Designing a nanobody against ribosomal protein eL14

The target was large ribosomal subunit protein eL14 from Methanococcus maripaludis.

Target sequence: MAAIEVGRVCIKTLGREAGNTCVIVEVLDKNFVVIDGSVKRRRCNLKHVEPTDKKVDLEKAASTEEVKLALDAAGLL

Starting nanobody, numbered sequentially along the chain: QVQLVETGGGLVQPGGSLRLSCTASGFTSKNGIMYWVRQAPGKGLEWLSGIFSRTGGKSYARSVKGRFTISRDNAKNTLYLQMNSLQPDDTAVYFCVKADYDSETGRIIRYWGQGTQVTVSS

Every structure and binding outcome here was predicted by computation, and none was measured.

The first candidate changed the binder's isoleucine 33 to aspartate, tyrosine 35 to isoleucine, glycine 57 to arginine and arginine 110 to asparagine. On the target, the old residues respectively touched Leu69, touched Ala73, grazed Glu59 and formed a salt bridge with Asp72. For predicted binding, the set was harmful, and the starting design remained the incumbent. No reliable pose emerged, plausibly because a charge now faced a leucine and the salt bridge was gone.

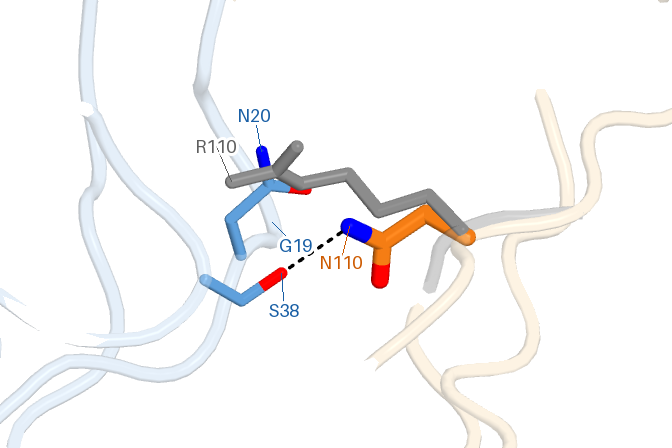
Arginine 110 to asparagine, with the old side chain overlaid in gray, the new one in orange, and target Gly19, Asn20 and Ser38 in blue. Throughout, dashed lines are the polar contacts of just the one model drawn; the text follows the consensus of the predictions, so the two can differ.

Next came isoleucine 33 to leucine, threonine 105 to serine and isoleucine 108 to glycine. Both isoleucines lay against target Leu69, Ile108 also met target Asp72, and Thr105 had no lasting contact. The predicted outcome was a loss of binding. The nanobody could not be placed with confidence; I suspect it had lost hydrophobic cover over Leu69.

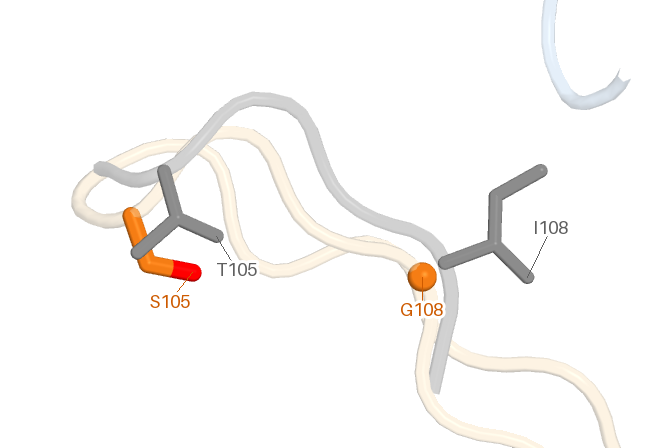
Isoleucine 108 to glycine and threonine 105 to serine, with the old binder overlaid on the new pose.

The third candidate took asparagine 31 to serine and phenylalanine 52 to leucine. Asn31 had rested on target Glu65, and Phe52 on target Glu66 and Ala70. Introducing both gave an improvement in predicted binding, and this became the incumbent. Ser31 made no steady contact, while Leu52 met target Leu58 and Glu66. The smaller aliphatic side chain may have fitted better, though the two mutations were not separated.

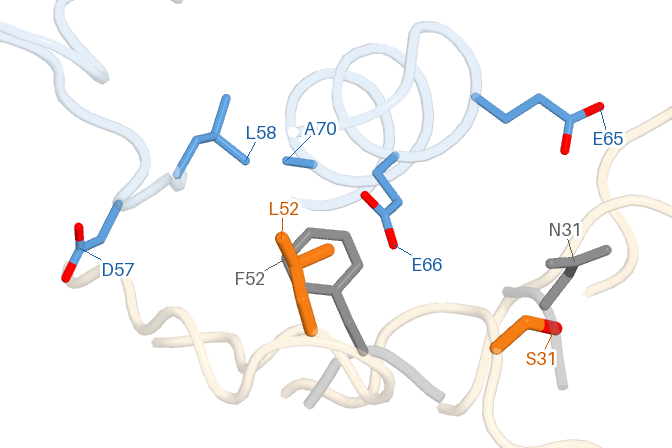
Phenylalanine 52 to leucine and asparagine 31 to serine, with target Leu58, Glu65, Glu66 and Ala70.

On that background, lysine 58 went to isoleucine and isoleucine 109 to tyrosine. Lys58 had shared a backbone hydrogen bond with target Asp57, and Ile109 had no regular partner. For modelled binding, the pair was very harmful and was dropped. There was no dependable pose, and the old contacts did not explain so large a loss.

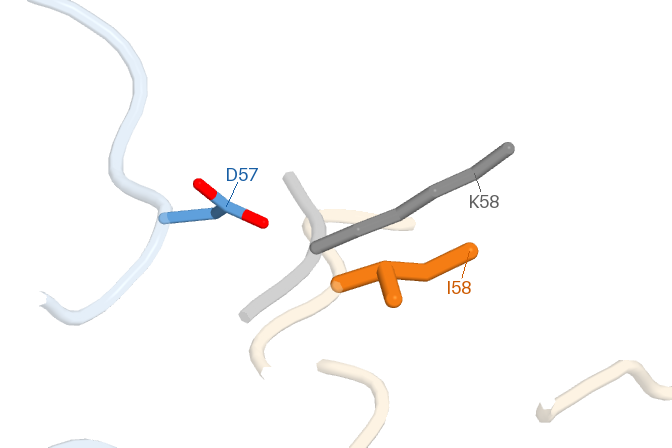
Lysine 58 to isoleucine, with target Asp57.

The fifth candidate combined threonine 55 to asparagine, glycine 57 to histidine, alanine 99 to tryptophan and arginine 110 to histidine. In that order, the originals lay on target Glu59, brushed Asp57, brushed Leu69 and paired with Asp72. The computed outcome was a large loss of binding, without a trustworthy pose. Histidine, being mostly neutral, probably made a poor partner for Asp72, and tryptophan may have crowded Leu69.

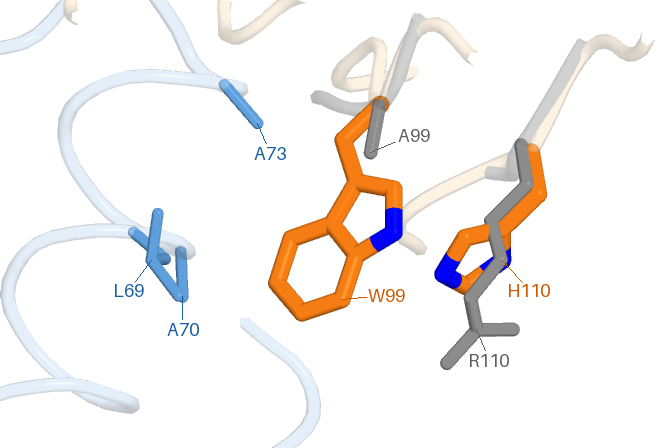
Alanine 99 to tryptophan and arginine 110 to histidine, with target Leu69, Ala70 and Ala73.

Then came threonine 55 to arginine, glycine 57 to valine and arginine 110 to lysine, at positions facing target Glu59, Asp57 and Asp72. Introducing them gave no real shift in predicted binding, so the incumbent stayed. Arg55 bridged to target Glu59 and Glu66, Val57 lay against target Asp57 and Glu59, and Lys110 kept the salt bridge. Binder Arg54 switched from target Glu66 to Glu65, so charge pairs may have been partly just redistributed.

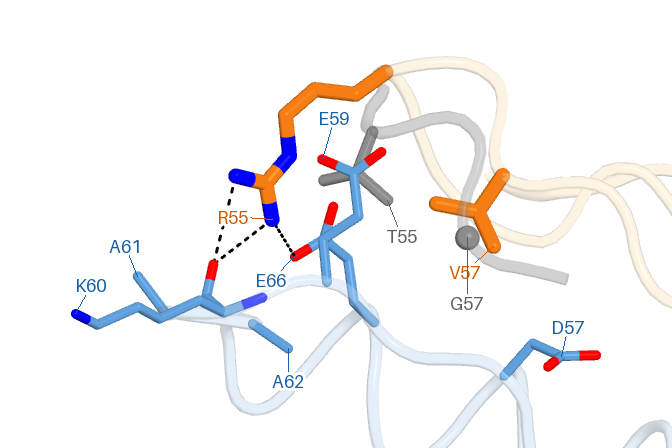
Threonine 55 to arginine and glycine 57 to valine, with target Asp57, Glu59, Lys60 and Glu66.

The seventh candidate carried isoleucine 33 to methionine, serine 53 to leucine, threonine 55 to serine and glycine 57 to valine. Ile33 had touched target Leu69 and Ala70, Ser53 nothing consistently, Thr55 target Glu59, and Gly57 only the edge of target Asp57. For predicted binding, the combination was highly beneficial, and all four were kept. Met33 spanned target Leu69 and Ala73, Ser55 hydrogen-bonded to target Glu66, and Val57 covered the target loop from Asp57 to Glu59. Leu53 found no steady partner, while binder Gly32 gained a backbone hydrogen bond to target Glu65. A closer fit across helix and loop seemed the likely reason, though no single mutation could take the credit.

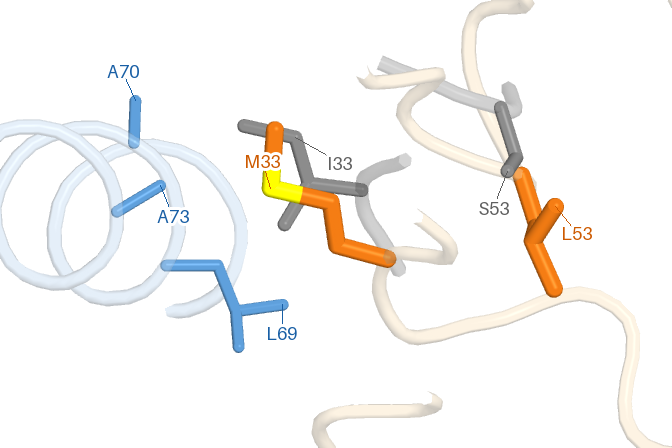
Isoleucine 33 to methionine and serine 53 to leucine, with target Leu69, Ala70 and Ala73.

From there, serine 31 went to lysine, lysine 58 to histidine and alanine 99 to aspartate. The originals only skimmed target Glu65, Asp57 and Leu69, respectively. The predicted outcome was a severe loss of binding. No convincing pose formed, perhaps because aspartate was unwelcome beside a leucine on an already acidic helix.

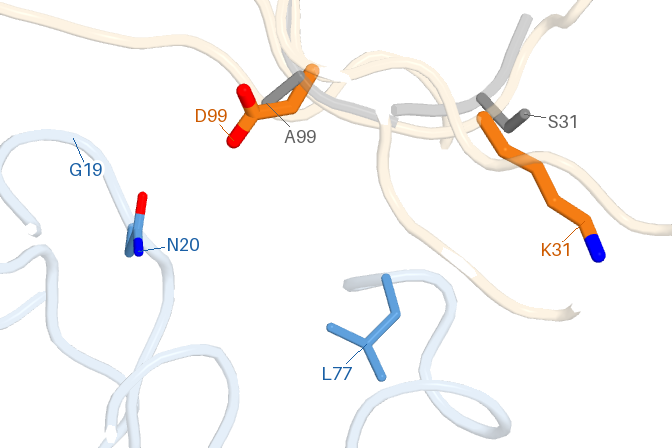
Alanine 99 to aspartate and serine 31 to lysine, with target Gly19, Asn20 and Leu77.

The ninth candidate changed lysine 58 to isoleucine, glycine 106 to lysine and arginine 110 to lysine. Lys58 had grazed target Asp57, Gly106 had no stable contact, and Arg110 paired with target Asp72. Introducing the three gave a slight improvement in modelled binding and a new incumbent. The contacts were essentially unchanged and did not explain the gain.

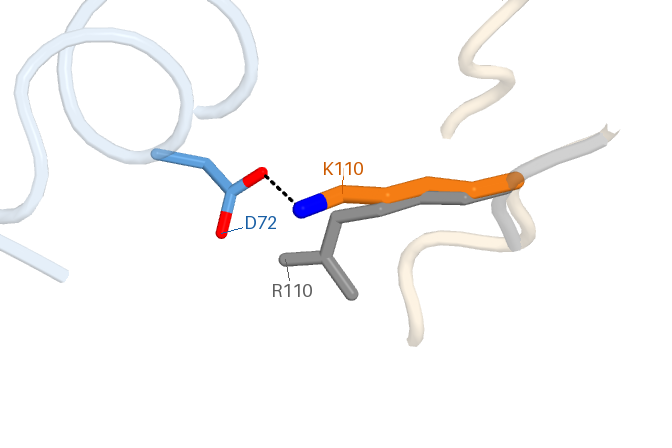
Arginine 110 to lysine, with target Asp72.

Four CDR2 mutations followed: leucine 52 to arginine, serine 55 to lysine, valine 57 to tryptophan and serine 59 to arginine. Leu52 had lain on target Glu66 and Leu69 and Val57 on the target loop, while the serines hydrogen-bonded to target Glu66 and Asp57. For expected binding, these were very harmful, leaving no credible pose. The bulk probably outweighed any attraction between the added positive charges and the acidic surface.

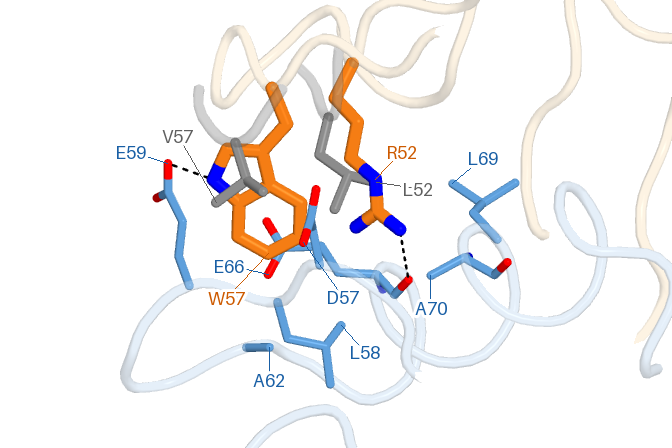
Valine 57 to tryptophan and leucine 52 to arginine, with target Asp57, Leu58, Glu59, Glu66 and Leu69.

The eleventh candidate took methionine 33 to leucine, leucine 52 to phenylalanine, serine 55 to threonine and isoleucine 58 to lysine. On the target, the first had touched Leu69 and Ala73, the second Glu66 and Leu69, the third Glu59 and Glu66, and the fourth, faintly, Asp57. The computed outcome was a large loss of binding. Leu33 reached only Leu69, Phe52 met target Leu58, Glu66 and Ala70, and Thr55 lacked the serine's hydrogen bonds. New polar contacts from binder Ser31 and Arg54 apparently did not compensate.

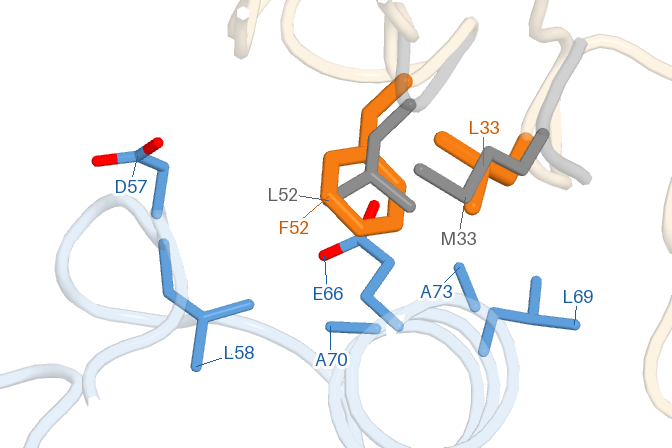
Leucine 52 to phenylalanine and methionine 33 to leucine, with target Leu58, Glu66, Leu69, Ala70 and Ala73.

Another candidate changed only leucine 52 to phenylalanine and serine 55 to threonine, both neighbours of target Glu66. Introducing this pair gave a decline in predicted binding. Phe52 touched more of the target, but Thr55 lost the hydrogen bonds, Met33 came off target Leu69 and Ala73, and Val57 left target Leu58. The larger side chains may have propped the surfaces apart.

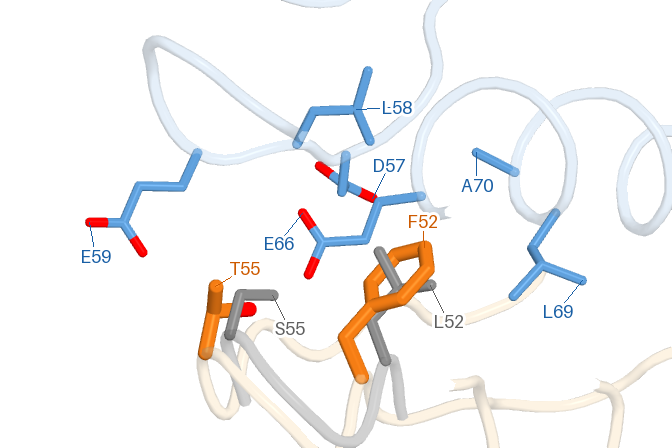
Leucine 52 to phenylalanine and serine 55 to threonine, with target Leu58, Glu59, Glu66, Leu69 and Ala70.

The thirteenth candidate paired methionine 33 to valine with serine 59 to tyrosine. Met33 had covered target Leu69 and Ala73, and Ser59 had hydrogen-bonded to target Asp57. For modelled binding, this was probably harmful, and it was not kept. Val33 retained both partners, while Tyr59 reached target Val56, Ala73, Ala74 and the Asp57 backbone. The pose shifted, perhaps to accommodate the ring, gaining contacts at binder Tyr35 and Trp47 but losing some at Gly32, Leu52 and Ser55.

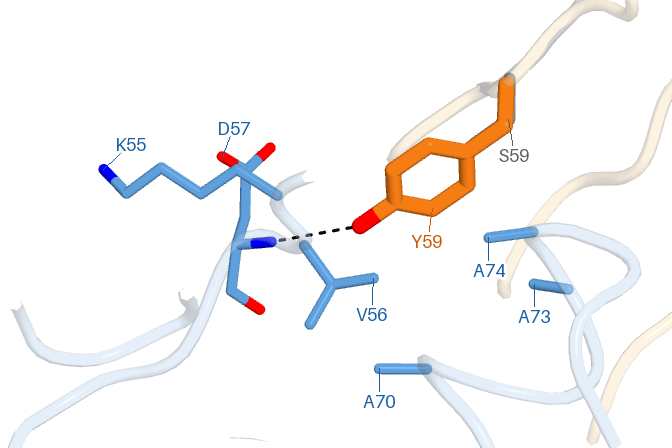
Serine 59 to tyrosine, with target Val56, Asp57, Ala73 and Ala74.

Next were methionine 33 to tyrosine, serine 55 to tyrosine, valine 57 to leucine and alanine 99 to phenylalanine. Met33 and, marginally, Ala99 had touched target Leu69, Ser55 had bonded to target Glu66, and Val57 had covered the target loop. The predicted outcome was a steep loss of binding, with no reliable placement. Every side chain grew, so crowding was a reasonable guess.

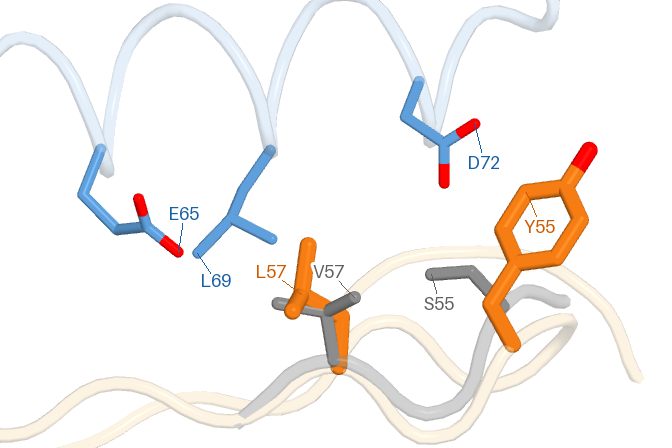
Valine 57 to leucine and serine 55 to tyrosine, with target Glu65, Leu69 and Asp72.

The fifteenth candidate changed valine 57 to tryptophan, isoleucine 58 to histidine, tyrosine 101 to arginine and lysine 110 to asparagine. The first two had faced the target loop, Tyr101 had lain across target Glu65, Lys68 and Leu69, and Lys110 had paired with target Asp72. Introducing them gave a sharp decline in computed binding. The pose was uncertain, plausibly because CDR3 had given up both an aromatic contact and its salt bridge.

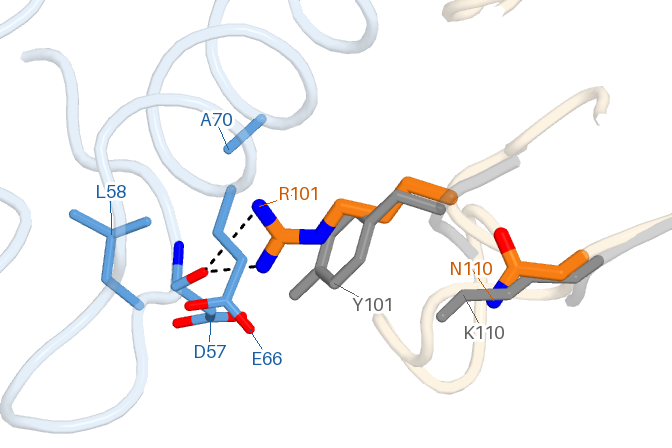
Tyrosine 101 to arginine and lysine 110 to asparagine, with target Asp57, Leu58, Glu66 and Ala70.

The sixteenth candidate combined leucine 52 to phenylalanine with isoleucine 58 to lysine. Leu52 had rested on target Glu66 and Leu69, while Ile58 hardly reached target Asp57. For predicted binding, the pair was very harmful. Phe52 added target Ala70, but Ser55 lost target Glu59 and its backbone hydrogen bond to Glu66, and Val57 left Asp57. The ring may have displaced CDR2. Lys58 still only grazed Asp57, so its own contacts did not explain why this pairing fared worse than phenylalanine with Thr55.

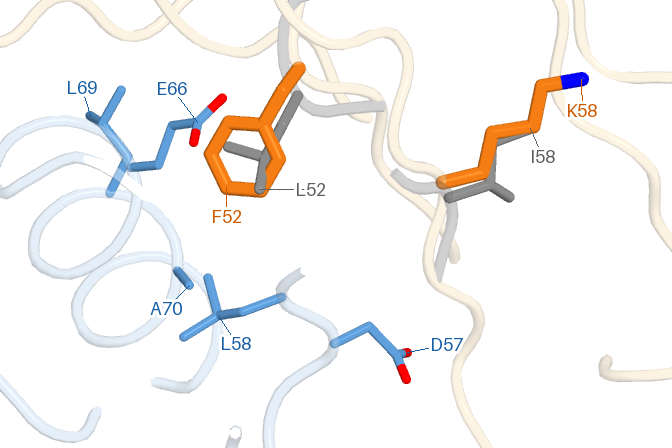
Leucine 52 to phenylalanine and isoleucine 58 to lysine, with target Asp57, Glu66, Leu69 and Ala70.

The best design was the ninth candidate, predicted to bind far better than the start. Its accumulated mutations gave it Ser31, Met33, Leu52, Leu53, Ser55, Val57, Ile58, Lys106 and Lys110.

Final sequence: QVQLVETGGGLVQPGGSLRLSCTASGFTSKSGMMYWVRQAPGKGLEWLSGILLRSGVISYARSVKGRFTISRDNAKNTLYLQMNSLQPDDTAVYFCVKADYDSETKRIIKYWGQGTQVTVSS

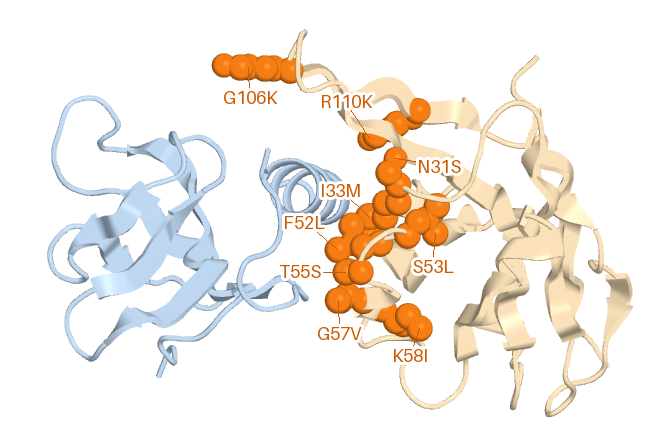
The final complex, with the target in pale blue, the binder in pale orange and the mutated side chains as orange spheres.

The predictions favored a binder that surrounded target Leu69 with hydrophobic side chains: methionine at 33, leucine at 52, tyrosine at 101 and isoleucine at 108. Valine at binder position 57 suited the target loop from Asp57 to Glu59. The surrounding target acids were best met by small hydrogen-bonding residues, with binder Gly32 at Glu65, Ser55 at Glu66 and Ser59 at Asp57, and by lysine or arginine at 110 opposite Asp72.

The predictions disfavored designs with aspartate at binder positions 33 or 99, a return to phenylalanine at 52, aromatic bulk at 55, 57 or 99, or the loss of Tyr101, Ile108 or the charge at 110. Because mutations always came in groups, each of these preferences remained an inference.